Our target is a TusA-related sulfurtransferase from Aquificota.

Target sequence: MAENLENINPDIVHDATGTYCPIPITELAKVVKQAKTGQIIELQADDEGAIQDVPAWCETTGNEYLGYIDEDGLLRFFVRKTQE

Starting nanobody, numbered sequentially along the chain: QVQLVESGGGLVQAGGSLRLACIASGRSLSDYAVAWFRQAPGKEREFVAAITWRYGRPYYGESVKGRFTISRDNAKNTVYLQMNRLKPEDTAVYFCAAAEGLFTKEIFSEDDVFWGQGTQVTVSS

Computed backbone of the complex, before any changes:
């Protein structure tokens, strides 16, 4: 699952750094709602709670969780909109 | 209600450098991702570079990676594009854009994007 994350070219990048639970997830939900099916969203956060919350949100909503990269505290989560 | 003005364009010889500025008023750029796009006559608009709004992570189009550097100065409400080792193929009108998220392929919805008027960059051989 984490393979080739460095090669992902996201369609949407949303910067939610400097925020805490539940804000990264509420902003992810807003961005995914606006995205087109099949688009890849990179959500950026620095709240470690997002490591558990993003995949849980994807499972609950039926969107595809591709994984994340930890770039010295910058957490870059990759999500594909698969739900209408 | 952000208003963007580009500056720094002009004529430069191949191999030269220019620094573009995207200066914002009305609102702080800290609420927006900022991107540079360019369009040459008869060609589609091309993504050049972007910087995210809170963290400030840079992103680059493949044709400029390694030659261009995007940066921001929040105190001056300005985003810069340093363009080095310019080629005639870099000749275009350069536009800055501000939006909540988004930059690398798709234009944001027209309702959610603020555009500058553009600045001409001409690179002579």
């Amino acid at each position: 699952m984490a393979e080739n994350l460095e090669n992902i070219n996201p369609d949407i990048v949303h910067d939610a750094t400097g925020t805490y639970c539940p804000i990264p997830i509420t902003e992810l939900a807003k961005v995914v709602k606006q995205a087109k099916t099949g688009q890849i969203i990179e959500l950026q956060a620095d709240d470690e709670g997002a490591i558990q919350d993003v995949p849980a949100w994807c499972e609950t909503t039926g969107n595809e969780y591709l994984g994340y990269i930890d770039e010295d505290g910058l957490l870059r989560f990759f999500v594909r909109k698969t739900q209408e | 209600q952000v208003q963007l003005v580009e500056s720094g364009g002009g004529l430069v010889q191949a191999g030269g450098s220019l620094r573009l500025a995207c200066i914002a008023s009305g609102r702080s750029l800290s609420d927006y991702a900022v991107a540079w796009f360019r369009q040459a006559p008869g060609k589609e608009r091309e993504f050049v570079a972007a910087i995210t709004w809170r963290y400030g992570r840079p992103y680059y189009g493949e044709s400029v990676k390694g030659r261009f550097t995007i940066s921001r100065d929040n105190a001056k409400n300005t985003v810069y594009l340093q363009m080095n080792r310019l080629k005639p193929e870099d000749t275009a009108v350069y536009f800055c854009a501000a939006a909540e998220g988004l930059f690398t392929k798709e234009i944001f919805s027209e309702d959610d994007v603020f555009w500058g008027q553009g600045t001409q960059v001409t690179v002579s051989s």

Every structure and binding outcome here comes from computation, and none has been measured.

We begin with Y55R, and the thing to know is that it leaves the predicted interaction about where it was. In the nanobody's CDR2, Y55 rests on target L74 and hydrogen-bonds to D15 through its backbone. Arginine keeps the L74 contact and loses the bond, while a new backbone bond from binder G101 to D15 may compensate. The starting design remains the incumbent, our best so far.

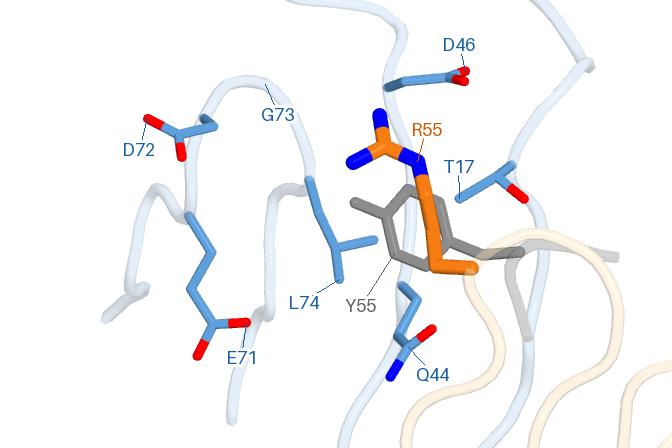
Y55R near target T17, D46 and L74, with the old side chain gray, the new one orange and target residues blue. The close-ups each come from a single predicted structure, whose polar contacts are dashed; the discussion ignores those that don't recur across predictions.

The K105Y variant's predicted binding parallels the incumbent's. This CDR3 position trades contact with target N9 for packing against P10 and D11 and a hydrogen bond to the P10 backbone. Binder T52 and R54 lose their bonds to D15, however, so gains and losses seem to cancel.

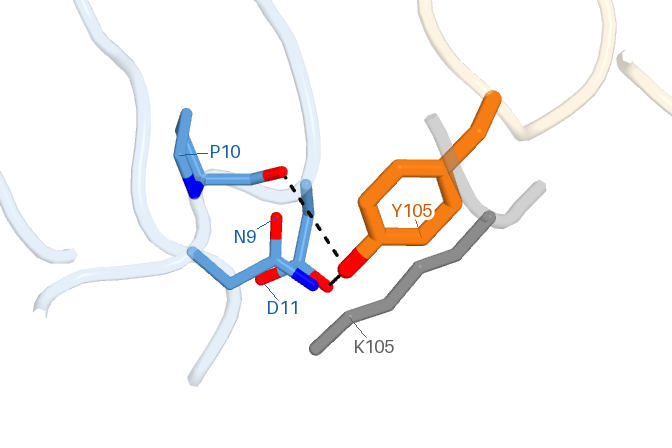
K105Y beside target N9, P10 and D11.

Once Y55W is introduced, the nanobody is predicted to bind neither more tightly nor more weakly. The larger ring spreads across target T17, G73 and L74 and hydrogen-bonds to D46, but the backbone bond to D15 goes. Covering more surface here brings no evident benefit.

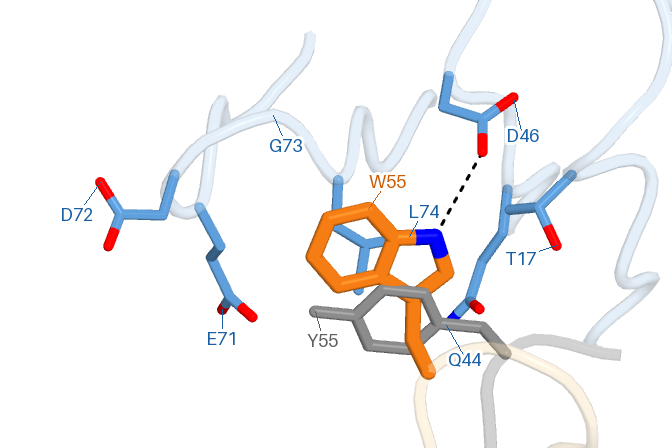
Y55W among target T17, D46, G73 and L74.

Applied to this binder, F103M is predicted to be neutral. In CDR3, the phenylalanine lies against target V13, whereas the methionine meets that strand through a backbone hydrogen bond. The aromatic ring appears dispensable, but we keep the incumbent.

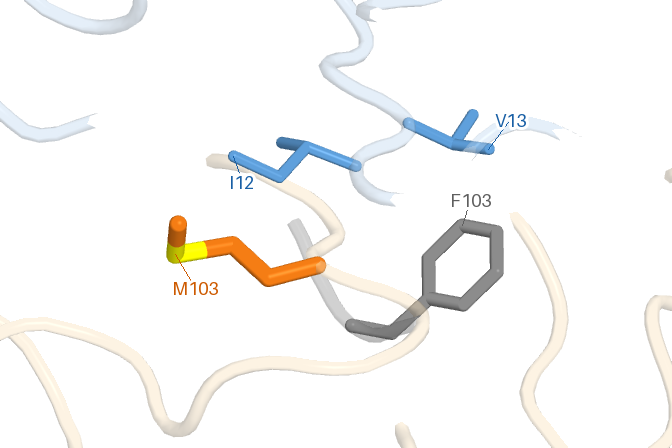
F103M by target I12 and V13, with the old binder laid onto the new pose.

With Y59D, predicted affinity falls below the incumbent's. Y59, in CDR2, packs against target V13 and E42 and hydrogen-bonds to E42 and Q44. The variant cannot be placed reliably on the target, so its contacts are unknown. Plausibly, aspartate is too short to replace the ring and brings negative charge toward E42.

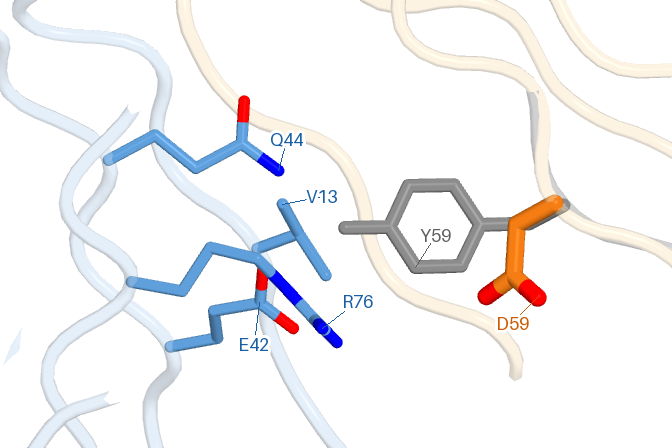
Y59D with target V13, E42, Q44 and R76.

The double mutation Y55Q/Y59F sharply reduces predicted affinity and leaves the binding mode uncertain. Glutamine replaces the ring resting on target L74, and phenylalanine lacks the hydroxyl that lets Y59 bond to E42 and Q44. Because position 55 has tolerated other residues, I suspect the hydroxyl, but this candidate cannot separate the two.

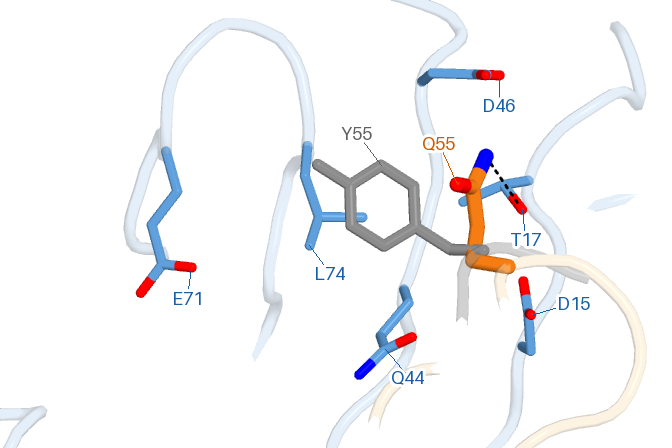
Y55Q near target D15, T17, D46 and L74.

Next is T52Y/Y55K, which weakens the modelled interaction. The small CDR2 residue T52 touches and hydrogen-bonds to target D15, and a tyrosine might crowd that spot while lysine removes the ring from L74. Without a dependable model of the complex, either could be responsible.

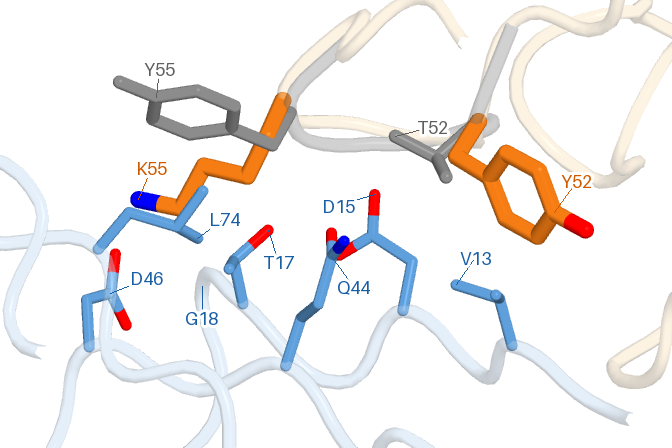
T52Y/Y55K near target D15, T17 and L74, with the variant laid onto the earlier pose.

The Y55E/Y59F/K105H candidate is predicted to underperform the incumbent by a wide margin, and no clear binding arrangement emerges. Again the hydroxyl facing target E42 and Q44 is gone. Glutamate also brings negative charge near D15 and D46, and histidine replaces the lysine touching N9, so several explanations remain open.

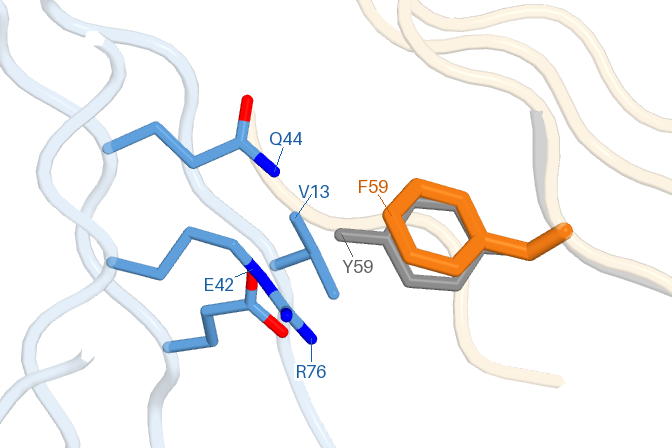
Y59F near target V13, E42 and Q44, with the variant laid onto the earlier pose.

With R54Y/R57Q in place, the nanobody becomes a much weaker binder in the prediction. In CDR2, R54 hydrogen-bonds to target D15 and the T17 backbone, while R57 forms a salt bridge with E71, despite lying against the like-charged R76. The new contacts are unresolved, but removing positive charge from beside an acidic surface is a plausible cost.

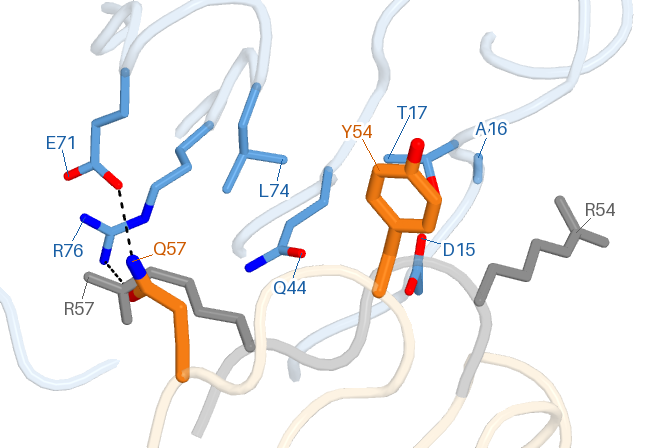
R54Y/R57Q with target D15, T17, E71 and R76.

R54S/Y59F/G101H is predicted to be highly detrimental, and its position on the target is uncertain. Serine lacks the reach of R54 toward target T17, position 59 loses its hydroxyl, and histidine adds bulk in CDR3 where glycine only grazes V13. We cannot divide the blame.

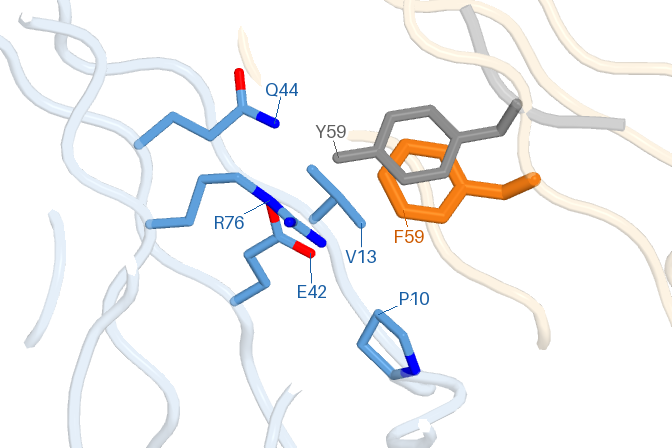
Y59F with target P10, V13, E42 and Q44.

For Y55A/R57L/F103M, computed affinity is diminished, again without a trustworthy complex. F103M is neutral alone, which points toward the other mutations: alanine offers little to target L74, and leucine cannot form a salt bridge with E71. The starting design is still the incumbent.

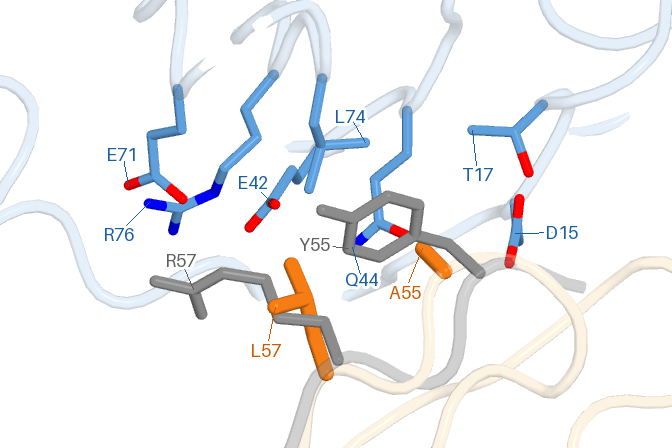
Y55A/R57L near target E71, L74 and R76.

The G101P/T104I pair enhances predicted affinity. Originally, these CDR3 residues only brush target V13 and D11. Now proline nestles against I12, H14 and helix residue V31, while isoleucine packs against V13 and makes a backbone bond with D11. In CDR2, R54 gains a bond to T17 and Y55 one to D46, as T52 and W53 loosen from D15. Added nonpolar contact, perhaps with a stiffer loop, could explain the gain. Both mutations go forward in the new incumbent.

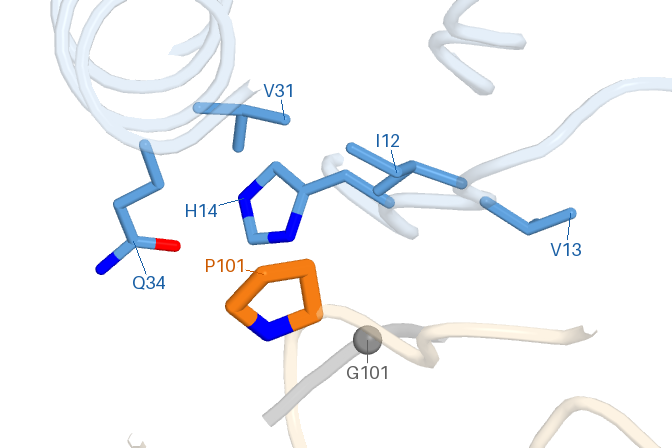
G101P with target I12, H14, V31 and Q34.

What we learn of R54Y/L102N is that it greatly weakens the predicted interaction. In the incumbent, R54 bonds to target T17 and lies against T17 and G18, while L102 pairs backbones with V13. Asparagine could in principle keep that pairing, which casts suspicion on losing the arginine, but the variant's placement is too uncertain to check.

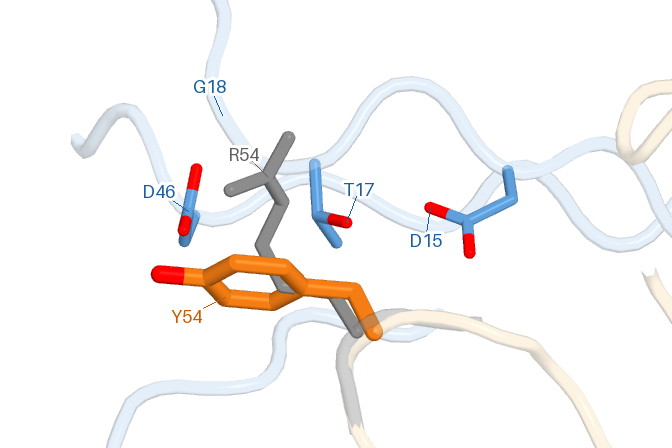
R54Y near target D15, T17, G18 and D46.

The R54T/I104Y variant's predicted binding also falls far short of the incumbent's, with no settled arrangement. Threonine probably cannot reproduce the arginine's contacts with target T17 and G18, and tyrosine may be too bulky where I104 meets D11 and V13. Neither mutation is tested alone.

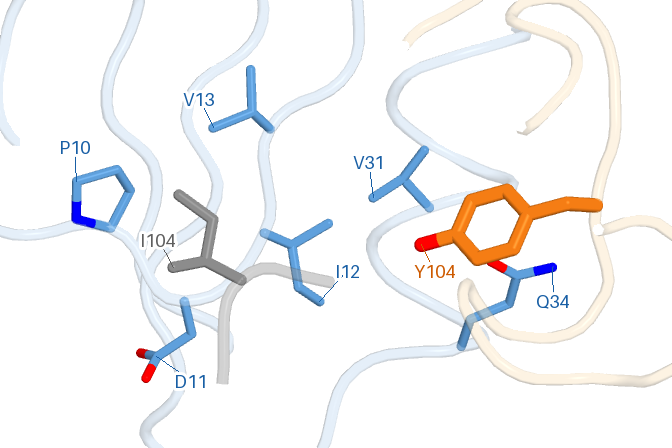
I104Y near target D11, I12 and V13, with the variant laid onto the earlier pose.

Once we introduce W53R/G56D in CDR2, modelled binding is about the same. W53 hardly reaches target D15, whereas arginine forms a salt bridge with it and bonds to the T17 backbone. Position 56 stays clear of the target. Binder R54 also gains a salt bridge to D46, but binder E100 loses its hold on H14 and D15, which may offset these gains. The incumbent stays.

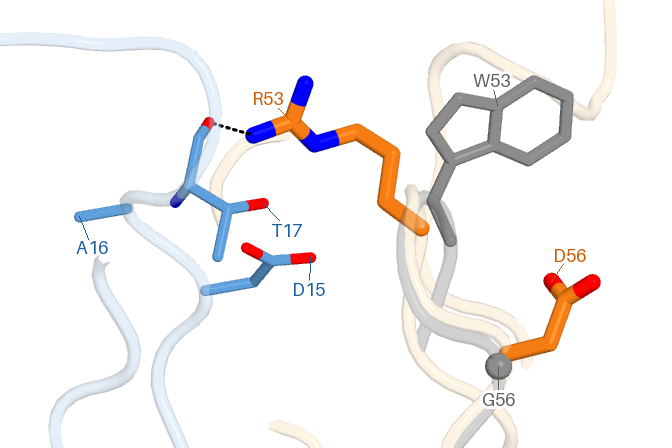
W53R/G56D near target D15, A16 and T17.

Applied to the incumbent, E100R is predicted to be beneficial. The CDR3 glutamate touches and hydrogen-bonds to target H14 and D15, but carries a negative charge into acidic surroundings. Arginine still lies against H14 and reaches helix residue E27 to form a salt bridge. The better charge match seems to outweigh the lost bonds and the lost packing of binder I104 on V13. We carry R100 forward.

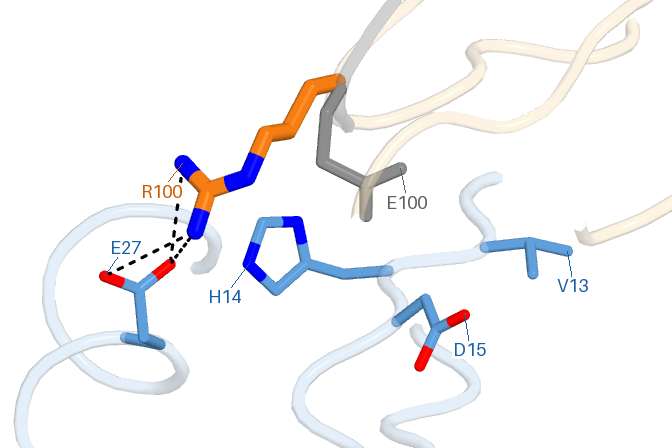
E100R with target H14, D15 and E27.

With E106G/I107V/F108P, predicted affinity improves on the incumbent's. Glycine gives up a salt bridge to target K36 and only skims Q39, and CDR3 positions 107 and 108 make no lasting contact before or after. The gains lie elsewhere: the backbone of binder K105 bonds to D11 and Q39, and R100 bonds to the D15 backbone. Glycine and proline may reshape the loop, though no mutation can be credited individually. All three join the incumbent.

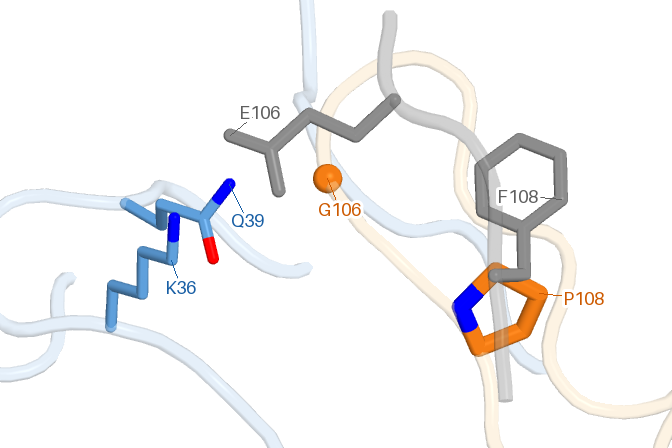
E106G/F108P near target K36 and Q39.

The R100I substitution reduces predicted affinity. Isoleucine still touches target H14, but loses the salt bridge to E27 and the bond to the D15 backbone. Since arginine beats both glutamate and isoleucine, a long, positive side chain appears to matter beyond packing alone. R100 stays.

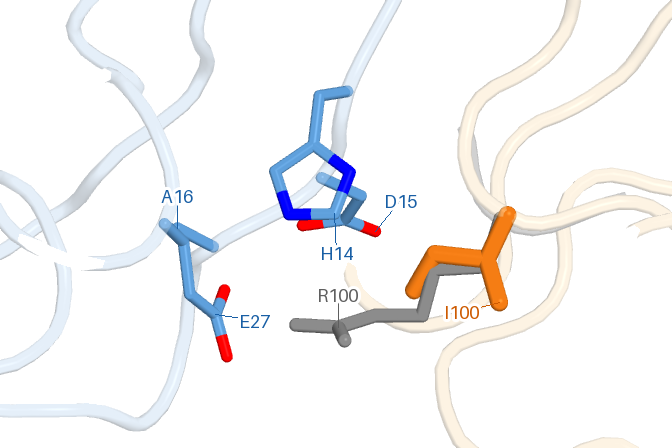
R100I with target H14, D15 and E27.

Our best design therefore carries E100R/G101P/T104I/E106G/I107V/F108P, all in CDR3. It is predicted to bind far better than the start, with a confidently modelled interface.

Final sequence: QVQLVESGGGLVQAGGSLRLACIASGRSLSDYAVAWFRQAPGKEREFVAAITWRYGRPYYGESVKGRFTISRDNAKNTVYLQMNRLKPEDTAVYFCAAARPLFIKGVPSEDDVFWGQGTQVTVSS

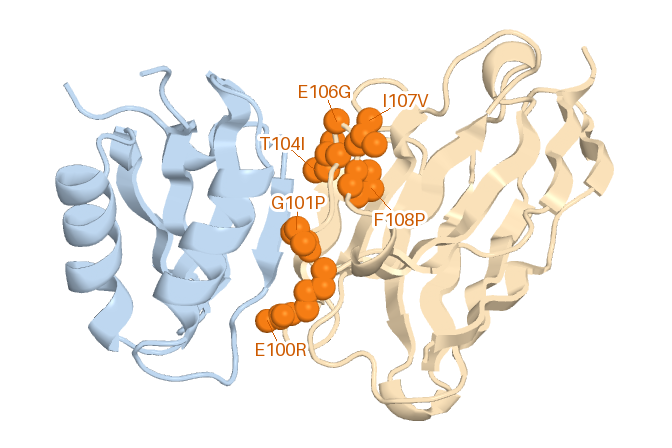
The final complex, with the target pale blue, the binder pale orange and side chains that differ from the start as orange spheres.

So what does this target want? In CDR3, the predictions favor arginine at 100 reaching target E27, proline at 101 against I12, H14 and V31, and isoleucine at 104, the latter two supported only as a pair. Binder L102, I104 and K105 make backbone bonds along target V13 and D11, with F103 against I12 and Q34. Beyond them, the G106, V107 and P108 combination seems to help through loop shape.

In CDR2, the predictions favor keeping R54 against target T17, R57 paired with E6 and E71, and Y59 bonded to E42 and Q44. Position 55, over L74, accepts tyrosine, tryptophan or arginine. They disfavor aspartate at 59 and glutamate or isoleucine at 100. Removing either CDR2 arginine or the Y59 hydroxyl also looks costly, although that evidence comes only from combined mutations.